# Designing a nanobody against a helical face of thioredoxin

The surface covered by this nanobody lay mostly on two helical stretches of a thioredoxin from Actinomycetaceae. One was largely polar and acidic, while the other offered alanines, a leucine and a phenylalanine, with a lysine in the loop just beyond. A phenylalanine from a nearby strand completed the site.

Target sequence: MATLEITTENLQDTIEKNDIVFLDFWADWCPPCRAFGPVFEAASREHPEMVFGKVDTESQPALAAAFKITSIPTLVAFRGGKQVFAQPGALNAQGLGRVIAEVAQ

Starting nanobody: QVQLQESGGGLVQPGGSLRLSCAASGSVSSKDLAGWYRQAPGKQREPVAISITPSLLNYAEPVKGRFTISRDNAQNKVYLQMNSLKPEDTAVYYCWLEDSKRGAESWGQGTQVTVSS

Folding the sequences together gives this model.
Amino acid sequence: MATLEITTENLQDTIEKNDIVFLDFWADWCPPCRAFGPVFEAASREHPEMVFGKVDTESQPALAAAFKITSIPTLVAFRGGKQVFAQPGALNAQGLGRVIAEVAQ
Amino acid sequence: QVQLQESGGGLVQPGGSLRLSCAASGSVSSKDLAGWYRQAPGKQREPVAISITPSLLNYAEPVKGRFTISRDNAQNKVYLQMNSLKPEDTAVYYCWLEDSKRGAESWGQGTQVTVSS
């Protein structure tokens, strides 16, 4: 499976046991989220060494609040267990590719 | 269901410090979300400091650099160290926990913090 569903139960292990992790905070009712989802999933297949996790803000409202998510989609990135990136808004494939390259450097 | 009890609130002068403690009646997992909210009179309850993991901590902007959340999972306690207190920090402070396995929230009864000269 290219993307991973993130919940409060698996968040800690996910960010602590993997070098690079991206989180997509999303919801079904959100049209920009539906546009970003395929871009995020494609990137997950291009980068099997990284983890691409999806946080459904409808089923995980406590995580959304804890990360101070005020608009969706929002992309958050971790490196070495530390948050290094957060940006609201849908990205196209080129935009996401640039973010991935910057996090990985 | 975990019961939460806050302590450590009180009256303090501006610039002073307080340490809030929250005791949980059951085990607190490192995977649980733990935190502190506050509610000033006539305002909505708002997050102050959230421990997403033991090392991933988020703070409300007005308290960054002044407040520190920590937890001691072995003793089932969550703490809030509050330094450089300001009158606008006056509120009832609530301990909050979300059980990672069941998604169930628990709230304390609240402890009053009053910052006044």

Numbering runs sequentially along each chain and follows no antibody scheme. All structures were predictions, and every change in binding was computed from them rather than measured.

At the start, the binder's CDR1 met target Gln12 and Asp13 and placed Leu33 between the helices. CDR2 covered target Ala66, Phe67, Lys68 and Phe78 and also reached Gln12, while CDR3 lay against Thr8 and Ala62. Each trial was built on the current lead, meaning the best design so far, and compared with it.

## Trial 1: S30T and E98H

Together, S30T in CDR1 and E98H in CDR3 were predicted to strengthen binding, and this variant became the current lead. Thr30 kept the serine's hydrogen bond to target Gln12. Glu98 had only grazed target Thr8 and Ala62, whereas His98 settled against Ala62, although binder Trp96 lost its own contact there. A ring may suit that small nonpolar side chain better than a carboxylate does, but neither replacement was tested alone.

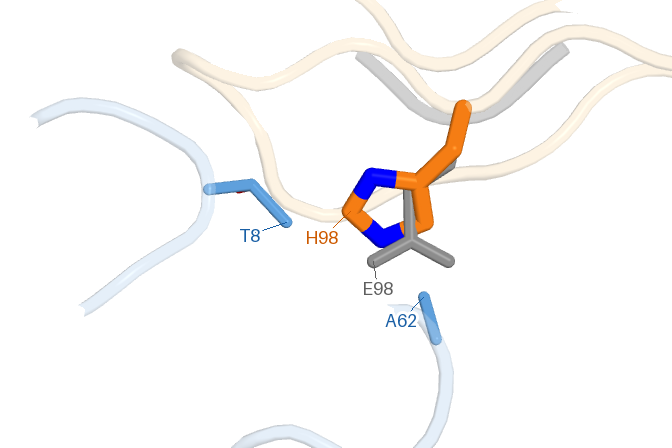
E98H beside target Thr8 and Ala62, with the old side chain in gray, the new one in orange and target residues in blue. Dashes in these pictures mark polar contacts in a single prediction; the text follows the consensus of the predictions, so the two can differ.

## Trial 2: L33Y and I52W

The pair L33Y and I52W ranked far lower. Binder Leu33 had rested against target Thr8, Ala62 and Leu63, and Ile52 in CDR2 against Ala66 and Phe67. The variant could not be placed reliably, so its contacts were unknown. The larger aromatic side chains may have overfilled a snug part of the interface.

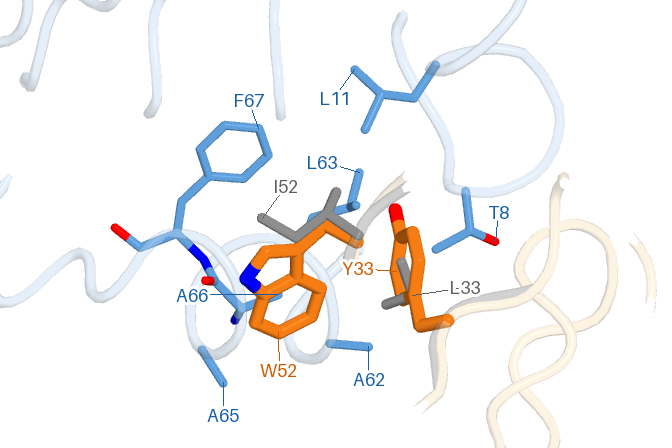
L33Y and I52W laid onto the earlier pose, near target Thr8, Ala62, Leu63, Ala66 and Phe67.

## Trial 3: L56N and Y59K

Combining L56N and Y59K in CDR2 gave a large predicted loss, with no dependable model of the complex. Leu56 had covered target Phe67 and Phe78, a greasy patch that a polar asparagine would probably suit poorly. Tyr59 had bonded to target Lys68 through its backbone, which lysine could also do, though the added positive charge might have been repelled.

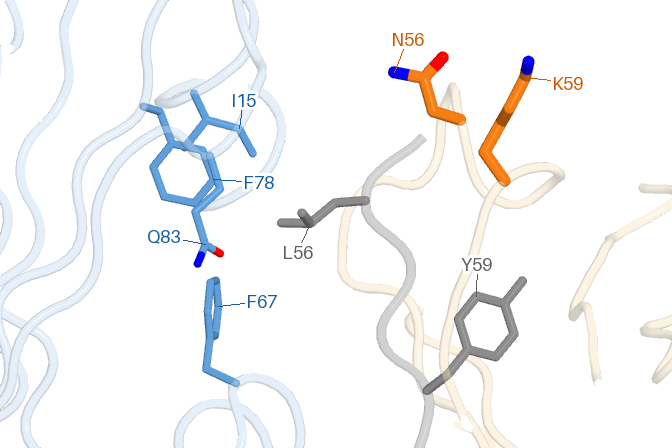
L56N and Y59K superimposed on the earlier pose, with target Ile15, Phe67, Phe78 and Gln83.

## Trial 4: I50T and S100Q

With I50T in CDR2 and S100Q in CDR3, the design was predicted to bind much more weakly. Thr50 kept the isoleucine's contact with target Ala66 and added a hydrogen bond to its backbone. Gln100 still lay against target Thr8 and Glu9 but lacked the bond that the Ser100 backbone had made to Thr8. Binder Lys31 also lost its salt bridge to target Asp13, so the new bond apparently did not repay the losses.

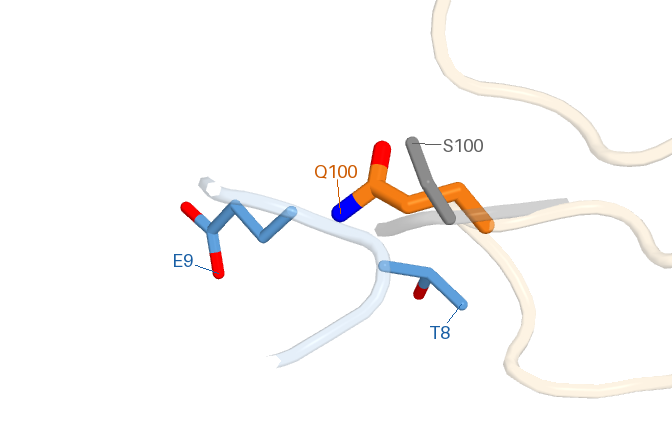
S100Q next to target Thr8 and Glu9.

## Trial 5: L33N and S100L

The predicted effect of L33N with S100L was strongly negative, and no trustworthy binding geometry emerged. Asparagine put a polar amide where Leu33 had met target Thr8, Ala62 and Leu63. Leucine put nonpolar bulk where Ser100 had met Thr8 and Glu9. Either mismatch could have been responsible.

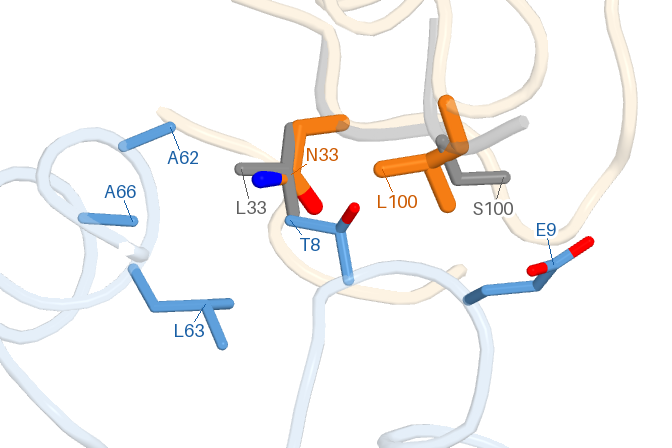
S100L and L33N overlaid on the earlier pose, among target Thr8, Glu9, Ala62, Leu63 and Ala66.

## Trial 6: S55V

The single CDR2 replacement S55V ranked lower. Ser55 had brushed target Glu16, while Val55 found no lasting partner, and the backbone bond from binder Ser100 to target Thr8 disappeared. A branched, nonpolar residue may have shifted the loop, but the local contacts explained little.

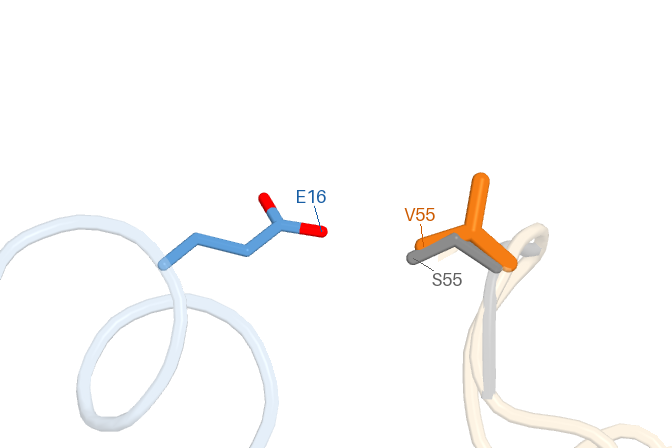
S55V with target Glu16.

## Trial 7: L33Q and S55I

L33Q and S55I together were predicted to weaken binding greatly, leaving the nanobody's placement uncertain. Glutamine brought a polar tip to the spot where Leu33 had touched target Ala62 and Leu63. Isoleucine, like valine before it, removed the hydroxyl near target Glu16. This trial could not separate their effects.

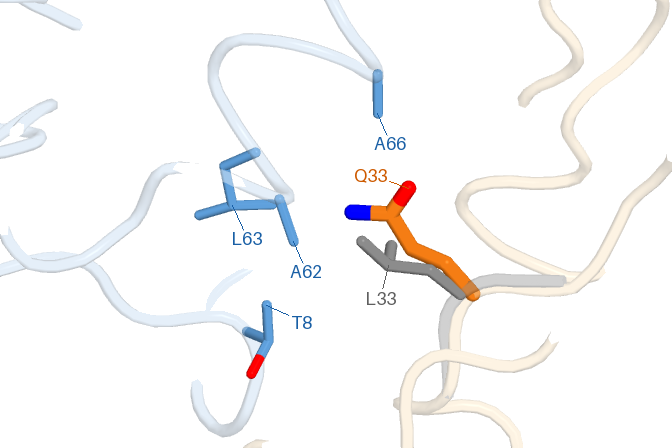
L33Q laid onto the earlier pose, beside target Thr8, Ala62, Leu63 and Ala66.

## Trial 8: S100A and G103E

The CDR3 replacements S100A and G103E produced a predicted gain and joined Thr30 and His98 in the current lead. Ala100 stayed against target Thr8 but gave up the backbone hydrogen bond and the contact with Glu9. Glu103 skimmed target Thr7, Thr8 and Gln60, where glycine had made no stable contact. These contacts did not account for the gain, which might have come from a change in loop shape.

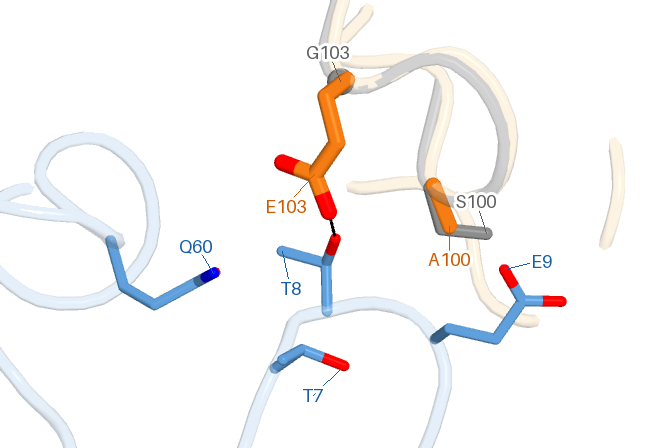
S100A and G103E near target Thr7, Thr8, Glu9 and Gln60.

## Trial 9: N58D

N58D in CDR2 brought a large predicted loss. Asn58 had touched target Lys68 and hydrogen bonded to the backbone of Ala66. Asp58 gained a salt bridge to Lys68 but lost the backbone bond, probably because a carboxylate cannot donate a hydrogen as an amide can. Across the interface, binder Lys31 lost its links to target Gln12 and Asp13. An attractive charge pair thus seemed to cost more than it supplied.

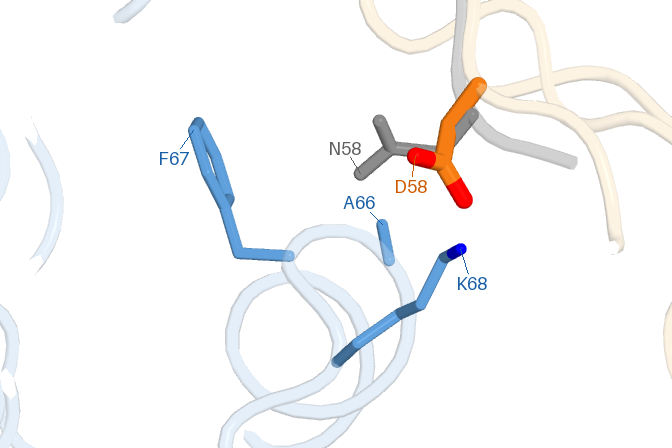
N58D alongside target Ala66, Phe67 and Lys68.

## Trial 10: E103L

The E103L variant was predicted to bind more weakly. Of the glutamate's faint contacts, leucine retained only the one with target Thr8. Binder His98 meanwhile came away from Thr8, and the Lys31 backbone lost its bond to target Gln12. A hydrophobic side chain may have been a poor match for this polar rim.

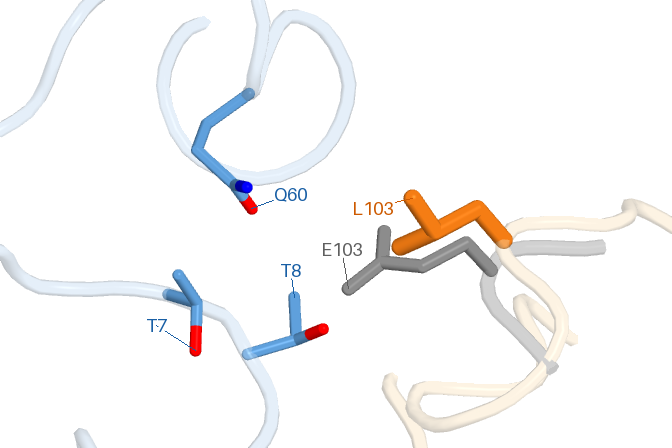
E103L with target Thr7, Thr8 and Gln60.

## Trial 11: I50Y

I50Y ranked higher and was carried into the current lead. Isoleucine had reached only target Ala66, whereas tyrosine covered Ala65 as well. Neighbouring alanines leave a low, fairly flat patch on a helix, and a broad ring plausibly covered it better. As the only replacement, it could take the credit.

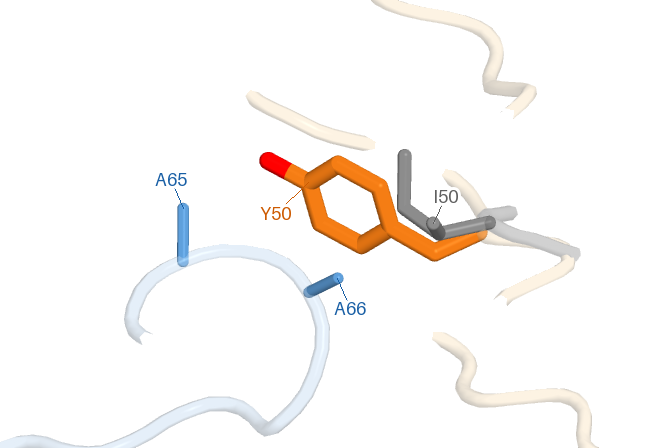
I50Y beside target Ala65 and Ala66.

## Trial 12: Y50F and P54Y

Pairing Y50F with P54Y in CDR2 had a strongly negative predicted effect. Phe50 covered the same target alanines as tyrosine. Pro54 had lightly touched target Gln12, but Tyr54 made no persistent contact, and binder Thr30 and Lys31 both lost their hydrogen bonds to Gln12. Removing a rigid proline may have disturbed the adjoining loops, although a role for the Tyr50 hydroxyl could not be excluded.

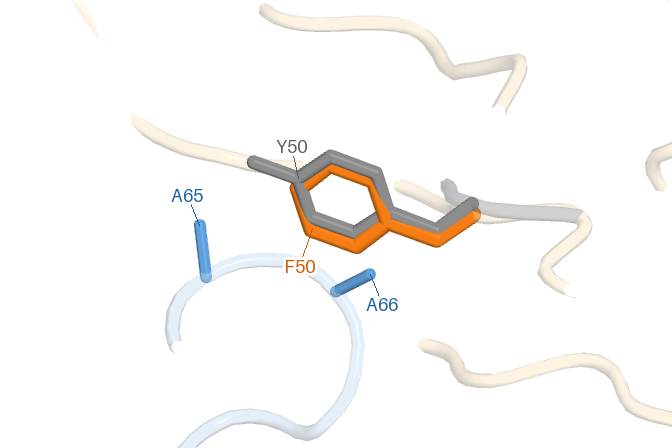
Y50F next to target Ala65 and Ala66.

## Trial 13: H98E and A100S

H98E and A100S, both returns to starting residues, ranked far lower and gave no reliable complex. His98 had contacted target Thr8 and Ala62, and Ala100 had contacted Thr8. Since the starting design accommodated glutamate and serine here, context presumably mattered. One possibility was repulsion between Glu98 and the binder's newer Glu103.

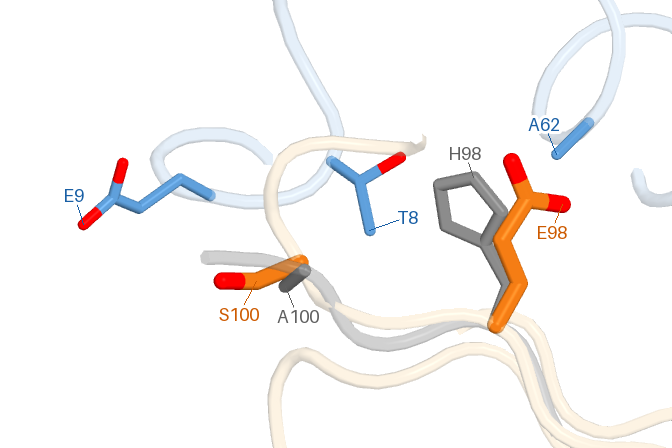
H98E and A100S superimposed on the earlier pose, with target Thr8, Glu9 and Ala62.

## Trial 14: I52R

I52R was predicted to weaken binding severely. Ile52 had sat against target Ala66 and Phe67, and with arginine the nanobody had no well-defined position. The likely problem was a long, charged side chain in a nonpolar spot that offered nothing to offset burying the charge.

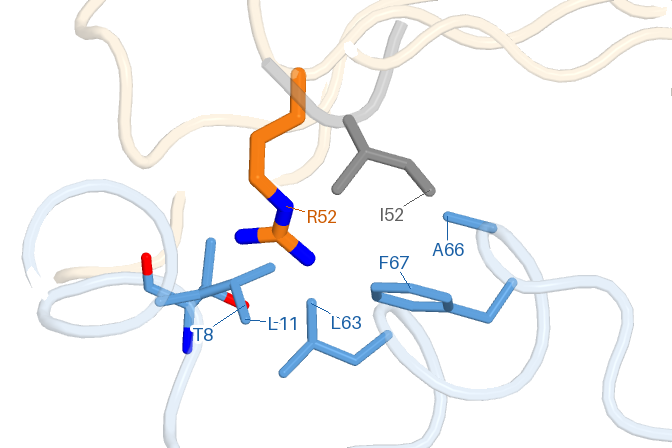
I52R overlaid on the earlier pose, among target Thr8, Leu11, Leu63, Ala66 and Phe67.

## Trial 15: T53K and L56F

The CDR2 pair T53K and L56F gave a large predicted loss, and the new contacts could not be established. Thr53 had leaned on target Gln12, and Leu56 on Phe67 and Phe78. Phenylalanine preserved the nonpolar character of position 56, but both replacements added bulk, so crowding was a reasonable guess.

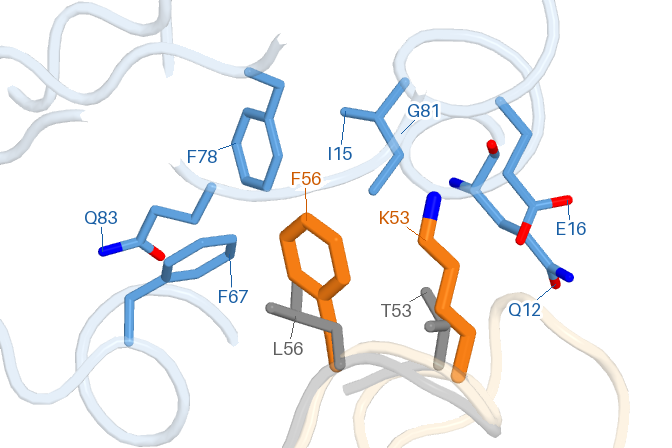
L56F and T53K laid onto the earlier pose, near target Gln12, Ile15, Glu16, Phe67 and Phe78.

## Trial 16: T53D

With T53D alone, the design ranked far lower and could not be positioned with confidence. The threonine's contact with target Gln12 lay close to Ile15 and Glu16, so aspartate may have faced both partial burial and a like charge. Together with the lysine variant, this suggested a preference for a small, neutral residue.

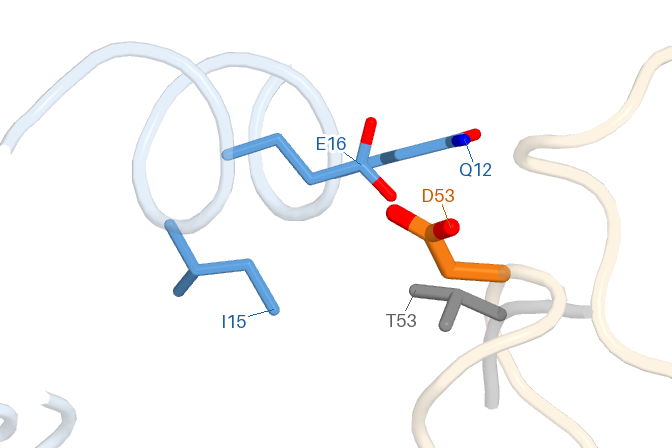
T53D superimposed on the earlier pose, beside target Gln12, Ile15 and Glu16.

## Trial 17: Y50R

The predicted effect of Y50R was negative. Arginine kept the tyrosine's contacts with target Ala65 and Ala66 and added a hydrogen bond to the Ala65 backbone. However, binder Trp96, which had by then regained its contact with target Ala62, lost it again. The arginine's flexibility, or its charge near target Lys68, may also have counted against it.

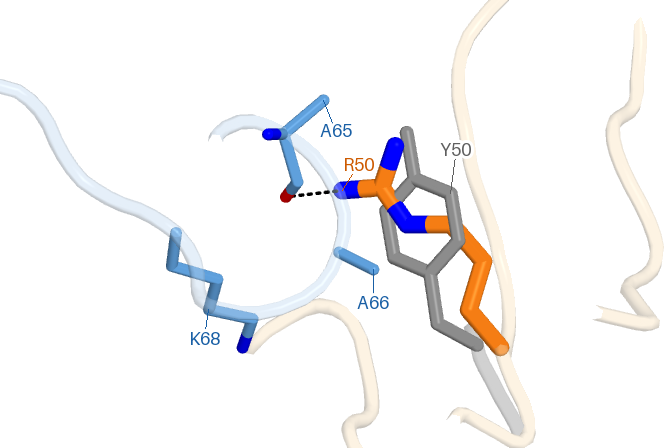
Y50R with target Ala65, Ala66 and Lys68.

## Trial 18: E103S

E103S left predicted binding about the same, and the current lead kept its glutamate. Serine made no consistent contact with the target, so the glutamate's glancing contacts with Thr7, Thr8 and Gln60 seemed dispensable. Given the loss with leucine, polarity may have mattered more here than charge.

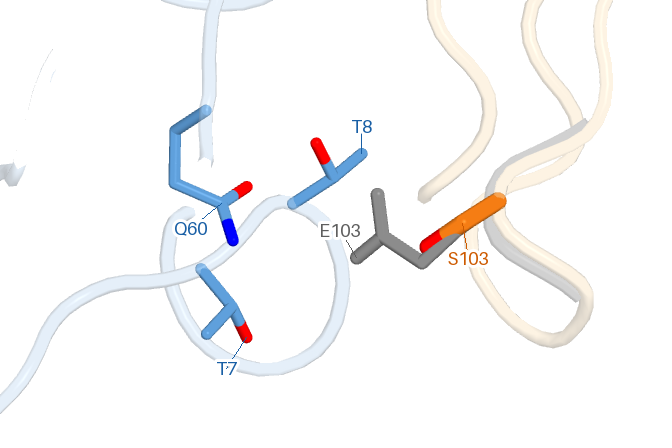
E103S near target Thr7, Thr8 and Gln60.

## Trial 19: L33Q

On its own, L33Q was predicted to weaken binding sharply, and no credible arrangement of the complex remained. This replacement was therefore enough to cause a large loss without the S55I that accompanied it in trial 7. The patch formed by target Thr8, Ala62 and Leu63 appeared to need the leucine's compact, nonpolar shape.

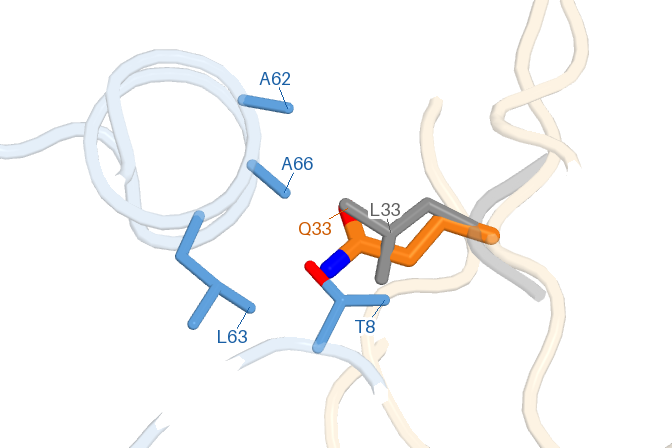
L33Q overlaid on the earlier pose, with target Thr8, Ala62, Leu63 and Ala66.

## The final design

The best design was the one from trial 11, carrying S30T, I50Y, E98H, S100A and G103E. It ranked far higher than the starting nanobody, and its interface was predicted with confidence.

Final sequence: QVQLQESGGGLVQPGGSLRLSCAASGSVSTKDLAGWYRQAPGKQREPVAYSITPSLLNYAEPVKGRFTISRDNAQNKVYLQMNSLKPEDTAVYYCWLHDAKREAESWGQGTQVTVSS

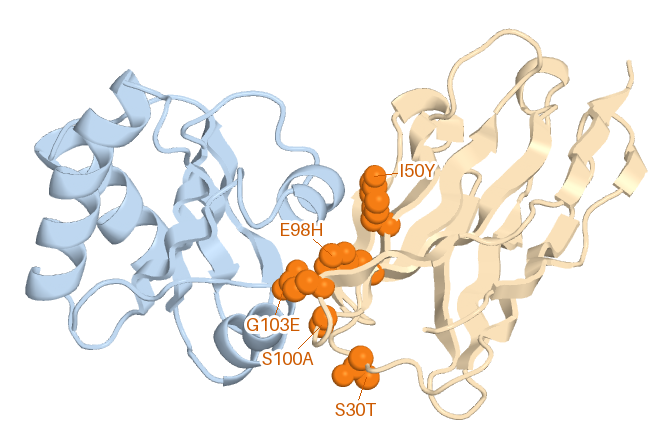
The whole final complex, with the target in pale blue, the binder in pale orange and side chains that differ from the start as orange spheres.

## What this target wants from a binder

The predictions favored a nonpolar core of moderate size: binder Leu33 against target Thr8, Ala62 and Leu63, Ile52 against Ala66 and Phe67, and Leu56 against Phe67 and Phe78. Every variant that added polarity, charge or aromatic bulk there ranked far lower, though only L33Q and I52R were tested singly. A ring was welcome at position 50, where tyrosine spanned target Ala65 and Ala66.

Around that core, the favored design held target Gln12 and Asp13 with Thr30 and Lys31, kept a small, neutral Thr53, and used Asn58 and the Tyr59 backbone to bond with target Ala66 and Lys68. In CDR3, Trp96, His98 and a small Ala100 covered target Ala62 and Thr8, while position 103 accepted either glutamate or serine.

The predictions argued against hydrophobic replacements at rim positions 55 and 103, against aspartate at 53 or 58 and, less certainly, against replacing Pro54. They also favored preserving the whole interface over adding a local bond, since variants that gained a hydrogen bond or salt bridge at position 50 or 58 lost contacts elsewhere and ranked lower.